A glutamate stands amid the hydrophobic side chains of this site on an Smr/MutS family protein from Chitinophagaceae, offering a binder both a charged tip and a short nonpolar stem. The target sequence is: MAKIKVDLHDIYNNSKAIDNALMQAFEEAIEKKISEVEIIPGKGSGQLKKKVQRFLHLPHIKPLYHRIENDSKNFGRLFVYFKF

The starting design is a 76-residue minibinder: DKEKLLKKLLKLVKLAIKYRKKSKKEKKKFFKKLKSFKKEVNQEAEKNPSISDSFVDFIQAVIFIIIVFVFQDPNQ

Predicted starting complex, target first:
Amino acid sequence: MAKIKVDLHDIYNNSKAIDNALMQAFEEAIEKKISEVEIIPGKGSGQLKKKVQRFLHLPHIKPLYHRIENDSKNFGRLFVYFKF
Amino acid sequence: DKEKLLKKLLKLVKLAIKYRKKSKKEKKKFFKKLKSFKKEVNQEAEKNPSISDSFVDFIQAVIFIIIVFVFQDPNQ
């Protein structure tokens, strides 16, 4: 199954880079009709996870997906499922 | 320089209306054009201190909306 991974652990302190990485992943998913994006915020990531949640609730982002799953066993991972 | 970027953005918005009904191959070419413009905007912002981060964020958001508009409804 095709999916896109976005690993944010190397850029966790760069708000602009995080925004760009998330936007690029969503743009690619839309263009290629890839229904699943995995977001990996990394270690010590409560603030980063909160920032990712803010991104997901933006008015131009929220309508694109129908489900978000949190992987509590692998702390910090988020799975976004698009409406394709 | 801001005005030039905004004029190019407006042209892309107008093209998006036409490309929504075009073939997958033509839409892929348009996607590459949109990505190229994103690079141009970032390069201009690095060269020109009068181009603010908020201006770049605005253009990037509009480009994202264009992509959603063109690609979320598959060409039939």

All structures here are predicted, and every change in binding is a computational model's judgment of them, not a measurement.

That glutamate, target Glu27, forms a salt bridge with Lys38 on the binder's second helix and lies against Phe31 of the same helix. From the binder's third helix, Phe64, Ile67, Val68 and Phe71 cover a patch that includes target Met23, Phe26, Ile30 and Leu64, while binder Asp57 pairs with target Lys16. Each mutant is made from the working design, the best so far, and compared with it.

## Position 42

The edit is leucine in place of Asn42, a second-helix residue with no steady target contact. The prediction is essentially level, and the edit is not kept. Leucine only grazes target Asn20, while binder Phe64 loses its contact with target Met23. The position seems too peripheral to reward this hydrophobic group.

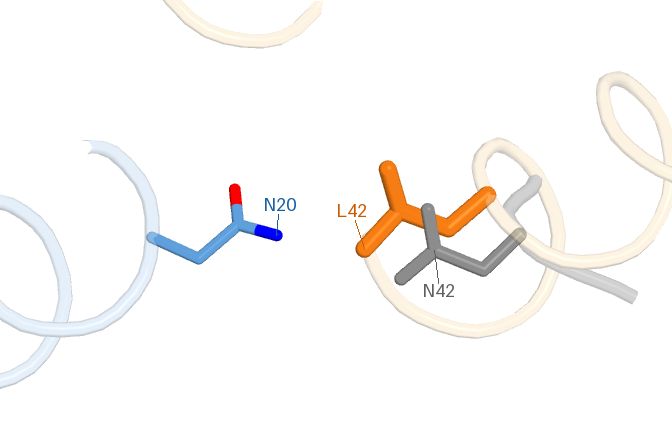
Leucine (orange) in place of Asn42 (gray), with target Asn20 (blue). Dashes in these pictures mark polar contacts in a single prediction; a bond that most other predictions lack is treated as absent in the text.

## Position 38

Tyrosine goes in place of Lys38, the salt-bridge partner of target Glu27. The modelled interaction gets far weaker, and the mutant cannot be placed on the target with confidence. A neutral ring cannot reproduce the charge pair, and its bulk may also fit poorly.

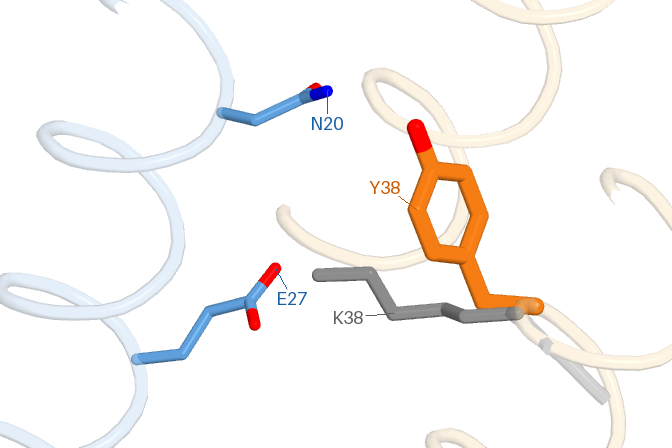
Tyrosine in place of Lys38, overlaid on the earlier pose, with target Asn20 and Glu27.

## Position 71

This mutant has leucine in place of Phe71, which rests on target Ile30 and Glu31 and makes a backbone hydrogen bond to Lys33. It comes out about even in the prediction, so phenylalanine stays. Leucine meets target Glu27 and Glu31, binder Ile65 gains target His60, and binder Val68 gains target Ile30. Meanwhile the binder's Phe31 packing and Lys38 salt bridge disappear, so gains and losses may cancel.

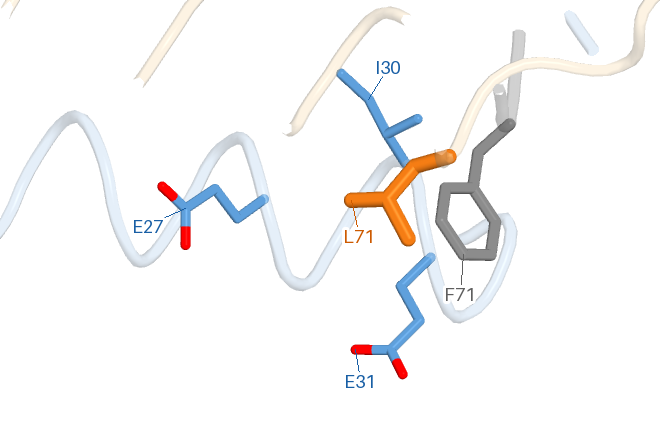
Leucine in place of Phe71, with target Glu27, Ile30 and Glu31.

## Positions 60 and 64

Methionine in place of Gln60 comes with arginine in place of Phe64. The glutamine just brushes target Met23, whereas the ring nestles among target Met23, Phe26, Glu27, His60, Ile61 and Leu64. The pair falls far behind in the prediction, and no reliable binding arrangement emerges. Putting a charge into a mostly hydrophobic patch is the likely cost, though the edits are not tested separately.

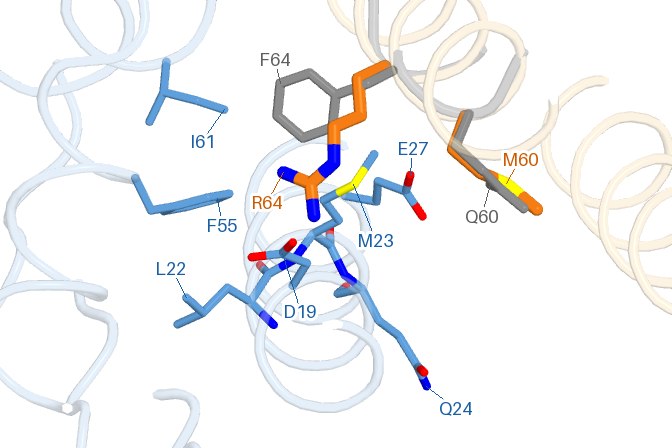
Arginine in place of Phe64 and methionine in place of Gln60, overlaid on the earlier pose, with target residues including Met23, Glu27 and Ile61.

## Position 31

Here methionine stands in place of Phe31, whose ring lies along target Glu27 and Glu31. The modelled interaction hardly changes, and the edit is set aside. Methionine keeps only the Glu31 contact, but binder Lys35 forms a salt bridge with that same glutamate, perhaps making up the difference.

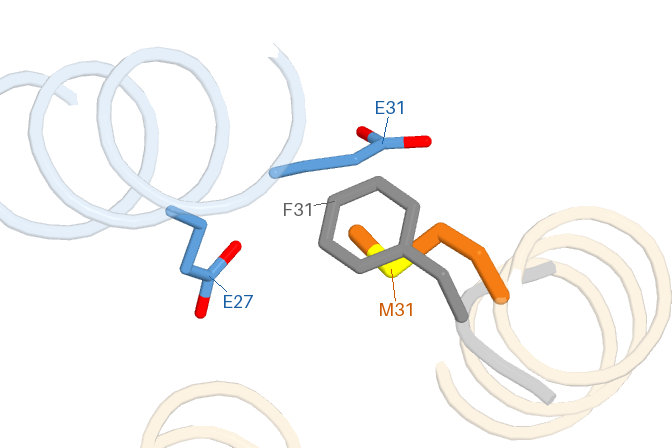
Methionine in place of Phe31, with target Glu27 and Glu31.

## Positions 64 and 74

The edits are valine in place of Phe64, the ring on the hydrophobic patch, and tyrosine in place of Pro74, a loop residue without a lasting target contact. The result is a much weaker modelled interaction, with no dependable placement. Valine is probably too short to span the patch, although the loop edit may contribute.

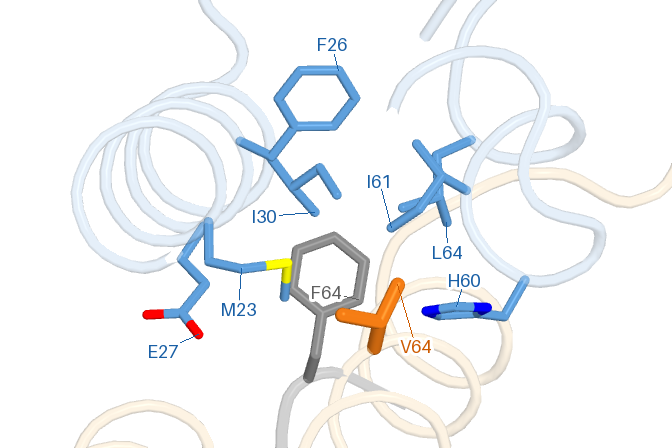
Valine in place of Phe64, with target residues including Met23, Phe26, Ile61 and Leu64.

## Position 65

Glutamine goes in place of Ile65, a third-helix residue that skims target His60. This mutant comes out ahead in the prediction and becomes the working design. Glutamine touches His60 just as lightly, so the contacts do not explain the gain. A polar side chain may simply suit this edge of the interface.

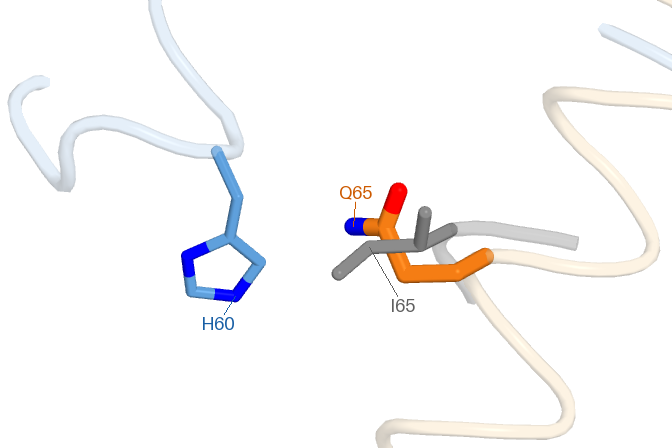
Glutamine in place of Ile65, with target His60.

## Position 67

The edit puts serine in place of Ile67, which leans on target Glu27 in the working design. In the prediction it lands far behind, with its position on the target unresolved. Small, polar serine likely removes useful packing, and it also favors a helix less than isoleucine does.

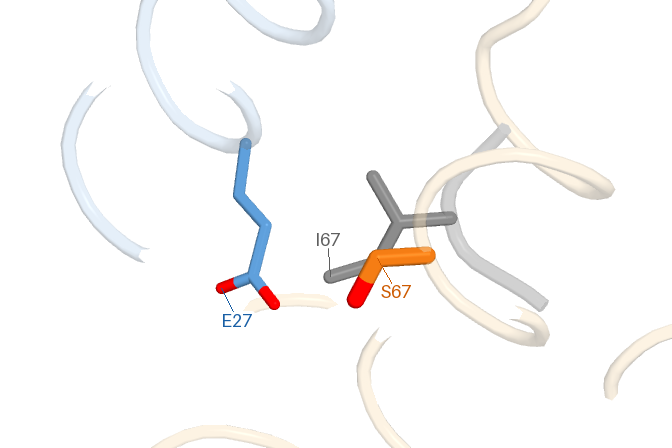
Serine in place of Ile67, with target Glu27.

## Position 60

This mutant carries lysine in place of Gln60, which makes only glancing contact with target Met23. The modelled interaction gets stronger, and Lys60 joins Gln65 in the working design. Lysine brushes target Asn20 and Met23, too little to account for the result. Longer-range attraction to the acidic residues of that target helix is one possibility.

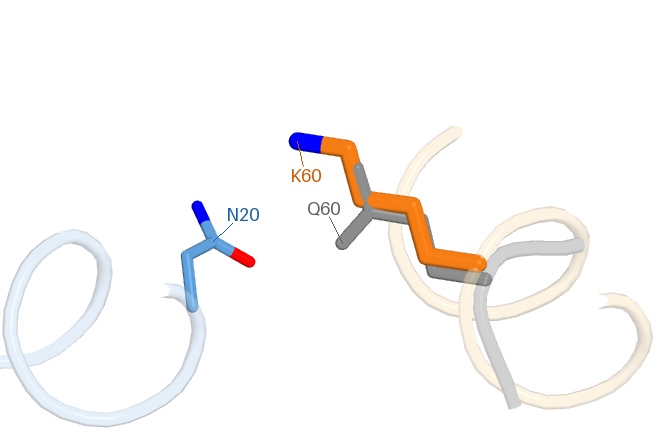
Lysine in place of Gln60, with target Asn20.

## Position 68

Phenylalanine is tried in place of Val68, which sits against target Leu64. The mutant comes out far behind in the prediction and yields no trustworthy complex. The space probably accommodates a compact side chain, and a ring may wedge the third helix away from the target.

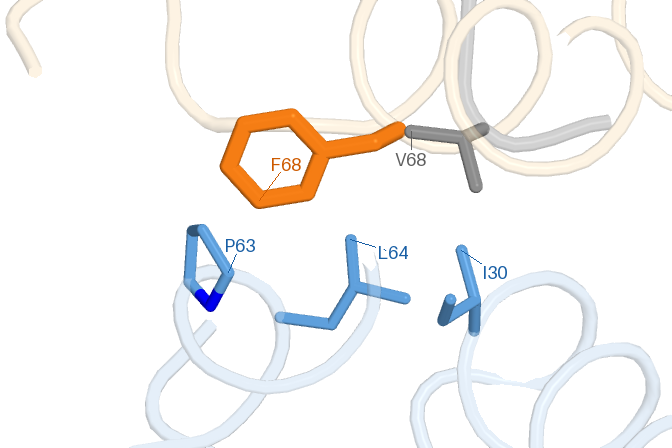
Phenylalanine in place of Val68, with target Ile30, Pro63 and Leu64.

## Position 61

The edit is proline in place of Ala61, a third-helix residue just within reach of target Met23. The modelled interaction gets weaker, so alanine stays. Proline makes no steady target contact. Lacking a backbone amide hydrogen, it may distort the helix a turn before binder Phe64.

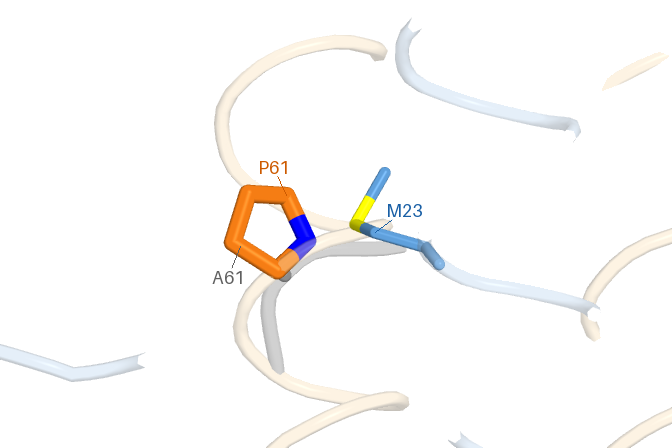
Proline in place of Ala61, with target Met23.

## Position 28

On the second helix, tyrosine goes in place of Lys28, which only grazes target Glu31. The prediction puts this mutant far behind, without settling on how it sits. So faint a contact does not explain so large a loss. The positive charge may matter near the target's glutamates, or the ring may crowd the interface.

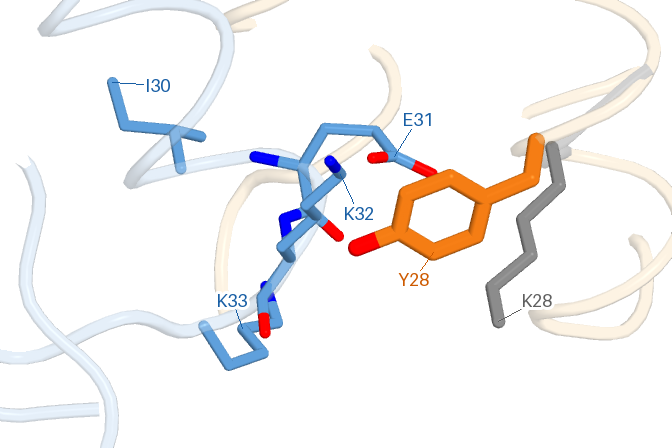
Tyrosine in place of Lys28, overlaid on the earlier pose, with target Ile30, Glu31, Lys32 and Lys33.

## Positions 57 and 72

Glutamine in place of Asp57 is combined with methionine in place of Gln72. The aspartate forms a salt bridge with target Lys16, and Gln72, in the loop after the third helix, hydrogen-bonds to the backbone of target Leu64. Together the edits come out ahead in the prediction, and both enter the working design.

Gln57 now hydrogen-bonds to target Asn20, and binder Asp53 comes up against target Lys16. Met72 settles against target Ile30, Leu64 and Phe84. Wider hydrophobic coverage by a flexible side chain is a plausible reason for the gain, but neither edit can be credited alone.

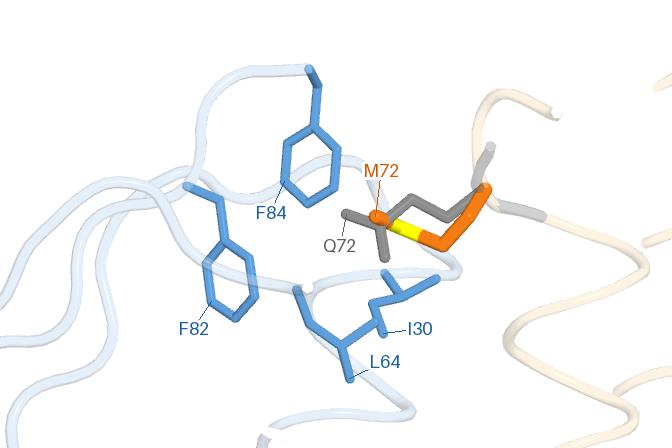
Methionine in place of Gln72, with target Ile30, Leu64, Phe82 and Phe84.

## Positions 60 and 71

Arginine goes in place of Lys60, which lightly touches target Asn20 and Met23, and methionine in place of Phe71, which covers target Ile30 and Glu31 and has a backbone hydrogen bond to Lys33. The modelled interaction becomes much weaker, and neither edit is kept.

Arginine lies on target Met23 and forms a salt bridge with Glu27, methionine contacts target Ile30, Glu31 and Lys33, and binder Ile67 gains target Ile30. However, the backbone hydrogen bond is gone, and binder Phe31 leaves target Glu27. These contacts do not readily explain the size of the drop. Arginine might compete with binder Lys38 for the glutamate, or methionine might seat less firmly than the ring.

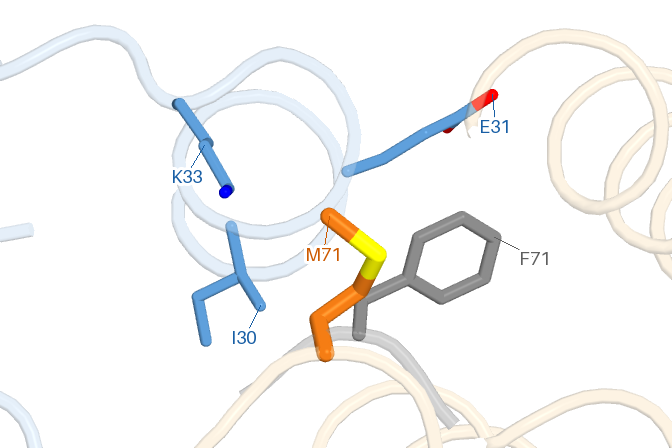
Methionine in place of Phe71, with target Ile30, Glu31 and Lys33.

## Position 64

The sole edit is leucine in place of Phe64, which now contacts target Met23, Phe26, Glu27, Ile61 and Leu64. It comes out behind in the prediction, so the ring stays. Leucine reaches only target Met23 and Leu64. Elsewhere, binder Lys60 gains a hydrogen bond to target Asn20 and binder Ile67 meets target Ile30, while binder Asp53 loses its packing with target Lys16. Hydrophobicity alone seems insufficient here without the breadth of the ring.

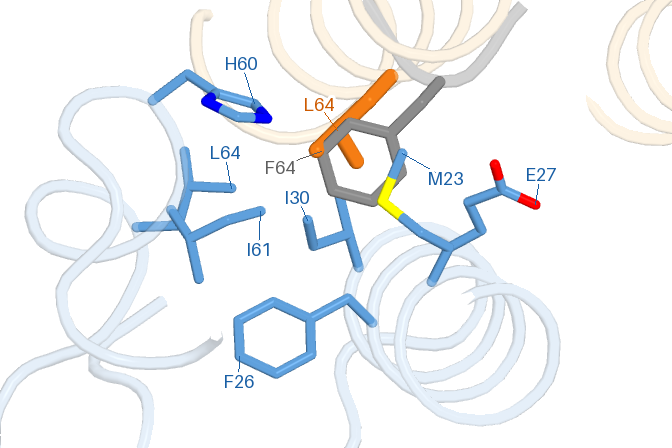
Leucine in place of Phe64, with target residues including Met23, Phe26, Glu27, Ile61 and Leu64.

## Position 63

This mutant has valine in place of Ile63, a third-helix residue that does not steadily touch the target. The modelled interaction stays much the same, and isoleucine is retained. Valine makes no lasting contact either, which probably explains why the trim goes unnoticed.

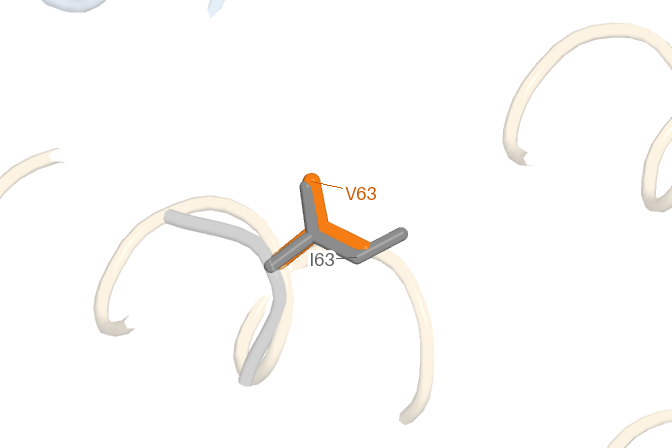
Valine in place of Ile63, with no target residue near enough to draw.

## Position 29

Alanine goes in place of Lys29, a second-helix residue with no regular partner on the target. The prediction is roughly a tie, leaving the working design unchanged. Alanine also stays clear of the target, suggesting that this particular charge is dispensable.

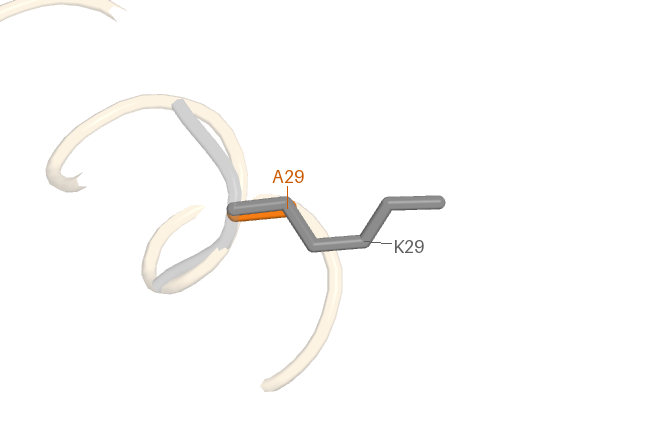
Alanine in place of Lys29, with no target residue close enough to show.

## The resulting design

The best design carries glutamine in place of Asp57, lysine in place of Gln60, glutamine in place of Ile65 and methionine in place of Gln72. It comes out far ahead of the start in the prediction, with a confidently modelled interface. Its sequence is: DKEKLLKKLLKLVKLAIKYRKKSKKEKKKFFKKLKSFKKEVNQEAEKNPSISDSFVQFIKAVIFQIIVFVFMDPNQ

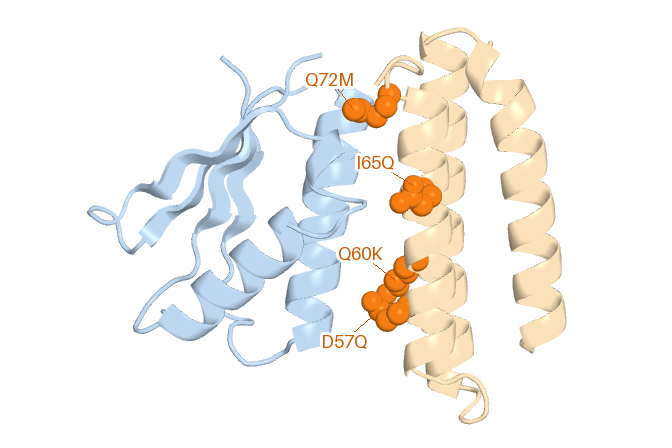
The whole final complex, with the target pale blue, the binder pale orange and the side chains that differ from the start as orange spheres.

## What this target wants

The predictions favor an unbroken helix presenting a well-fitted hydrophobic face to the patch around target Met23, Phe26, Ile30 and Leu64. On the binder, that means a broad aromatic ring at 64, a substantial nonpolar side chain at 67 and a compact one at 68. Phenylalanine suits positions 71 and 31, although leucine at 71 or methionine at 31 does about as well in the starting design. Methionine at 72 extends the face to target Phe84 and is favored in combination with glutamine at 57.

Around that core, the predictions favor polar partners: binder Lys38 paired with target Glu27, binder Gln57 hydrogen-bonded to target Asn20, and binder Asp53 in a salt bridge with target Lys16. Lysines at binder positions 28 and 60 and glutamine at 65 are also preferred, despite their faint contacts.

The predictions argue against shrinking binder Phe64, putting serine at 67, a ring at 68 or proline at 61, and trading Lys28 or Lys38 for tyrosine. They also disfavor arginine at 60 together with methionine at 71, a pairing whose new contacts come with a much weaker modelled interaction.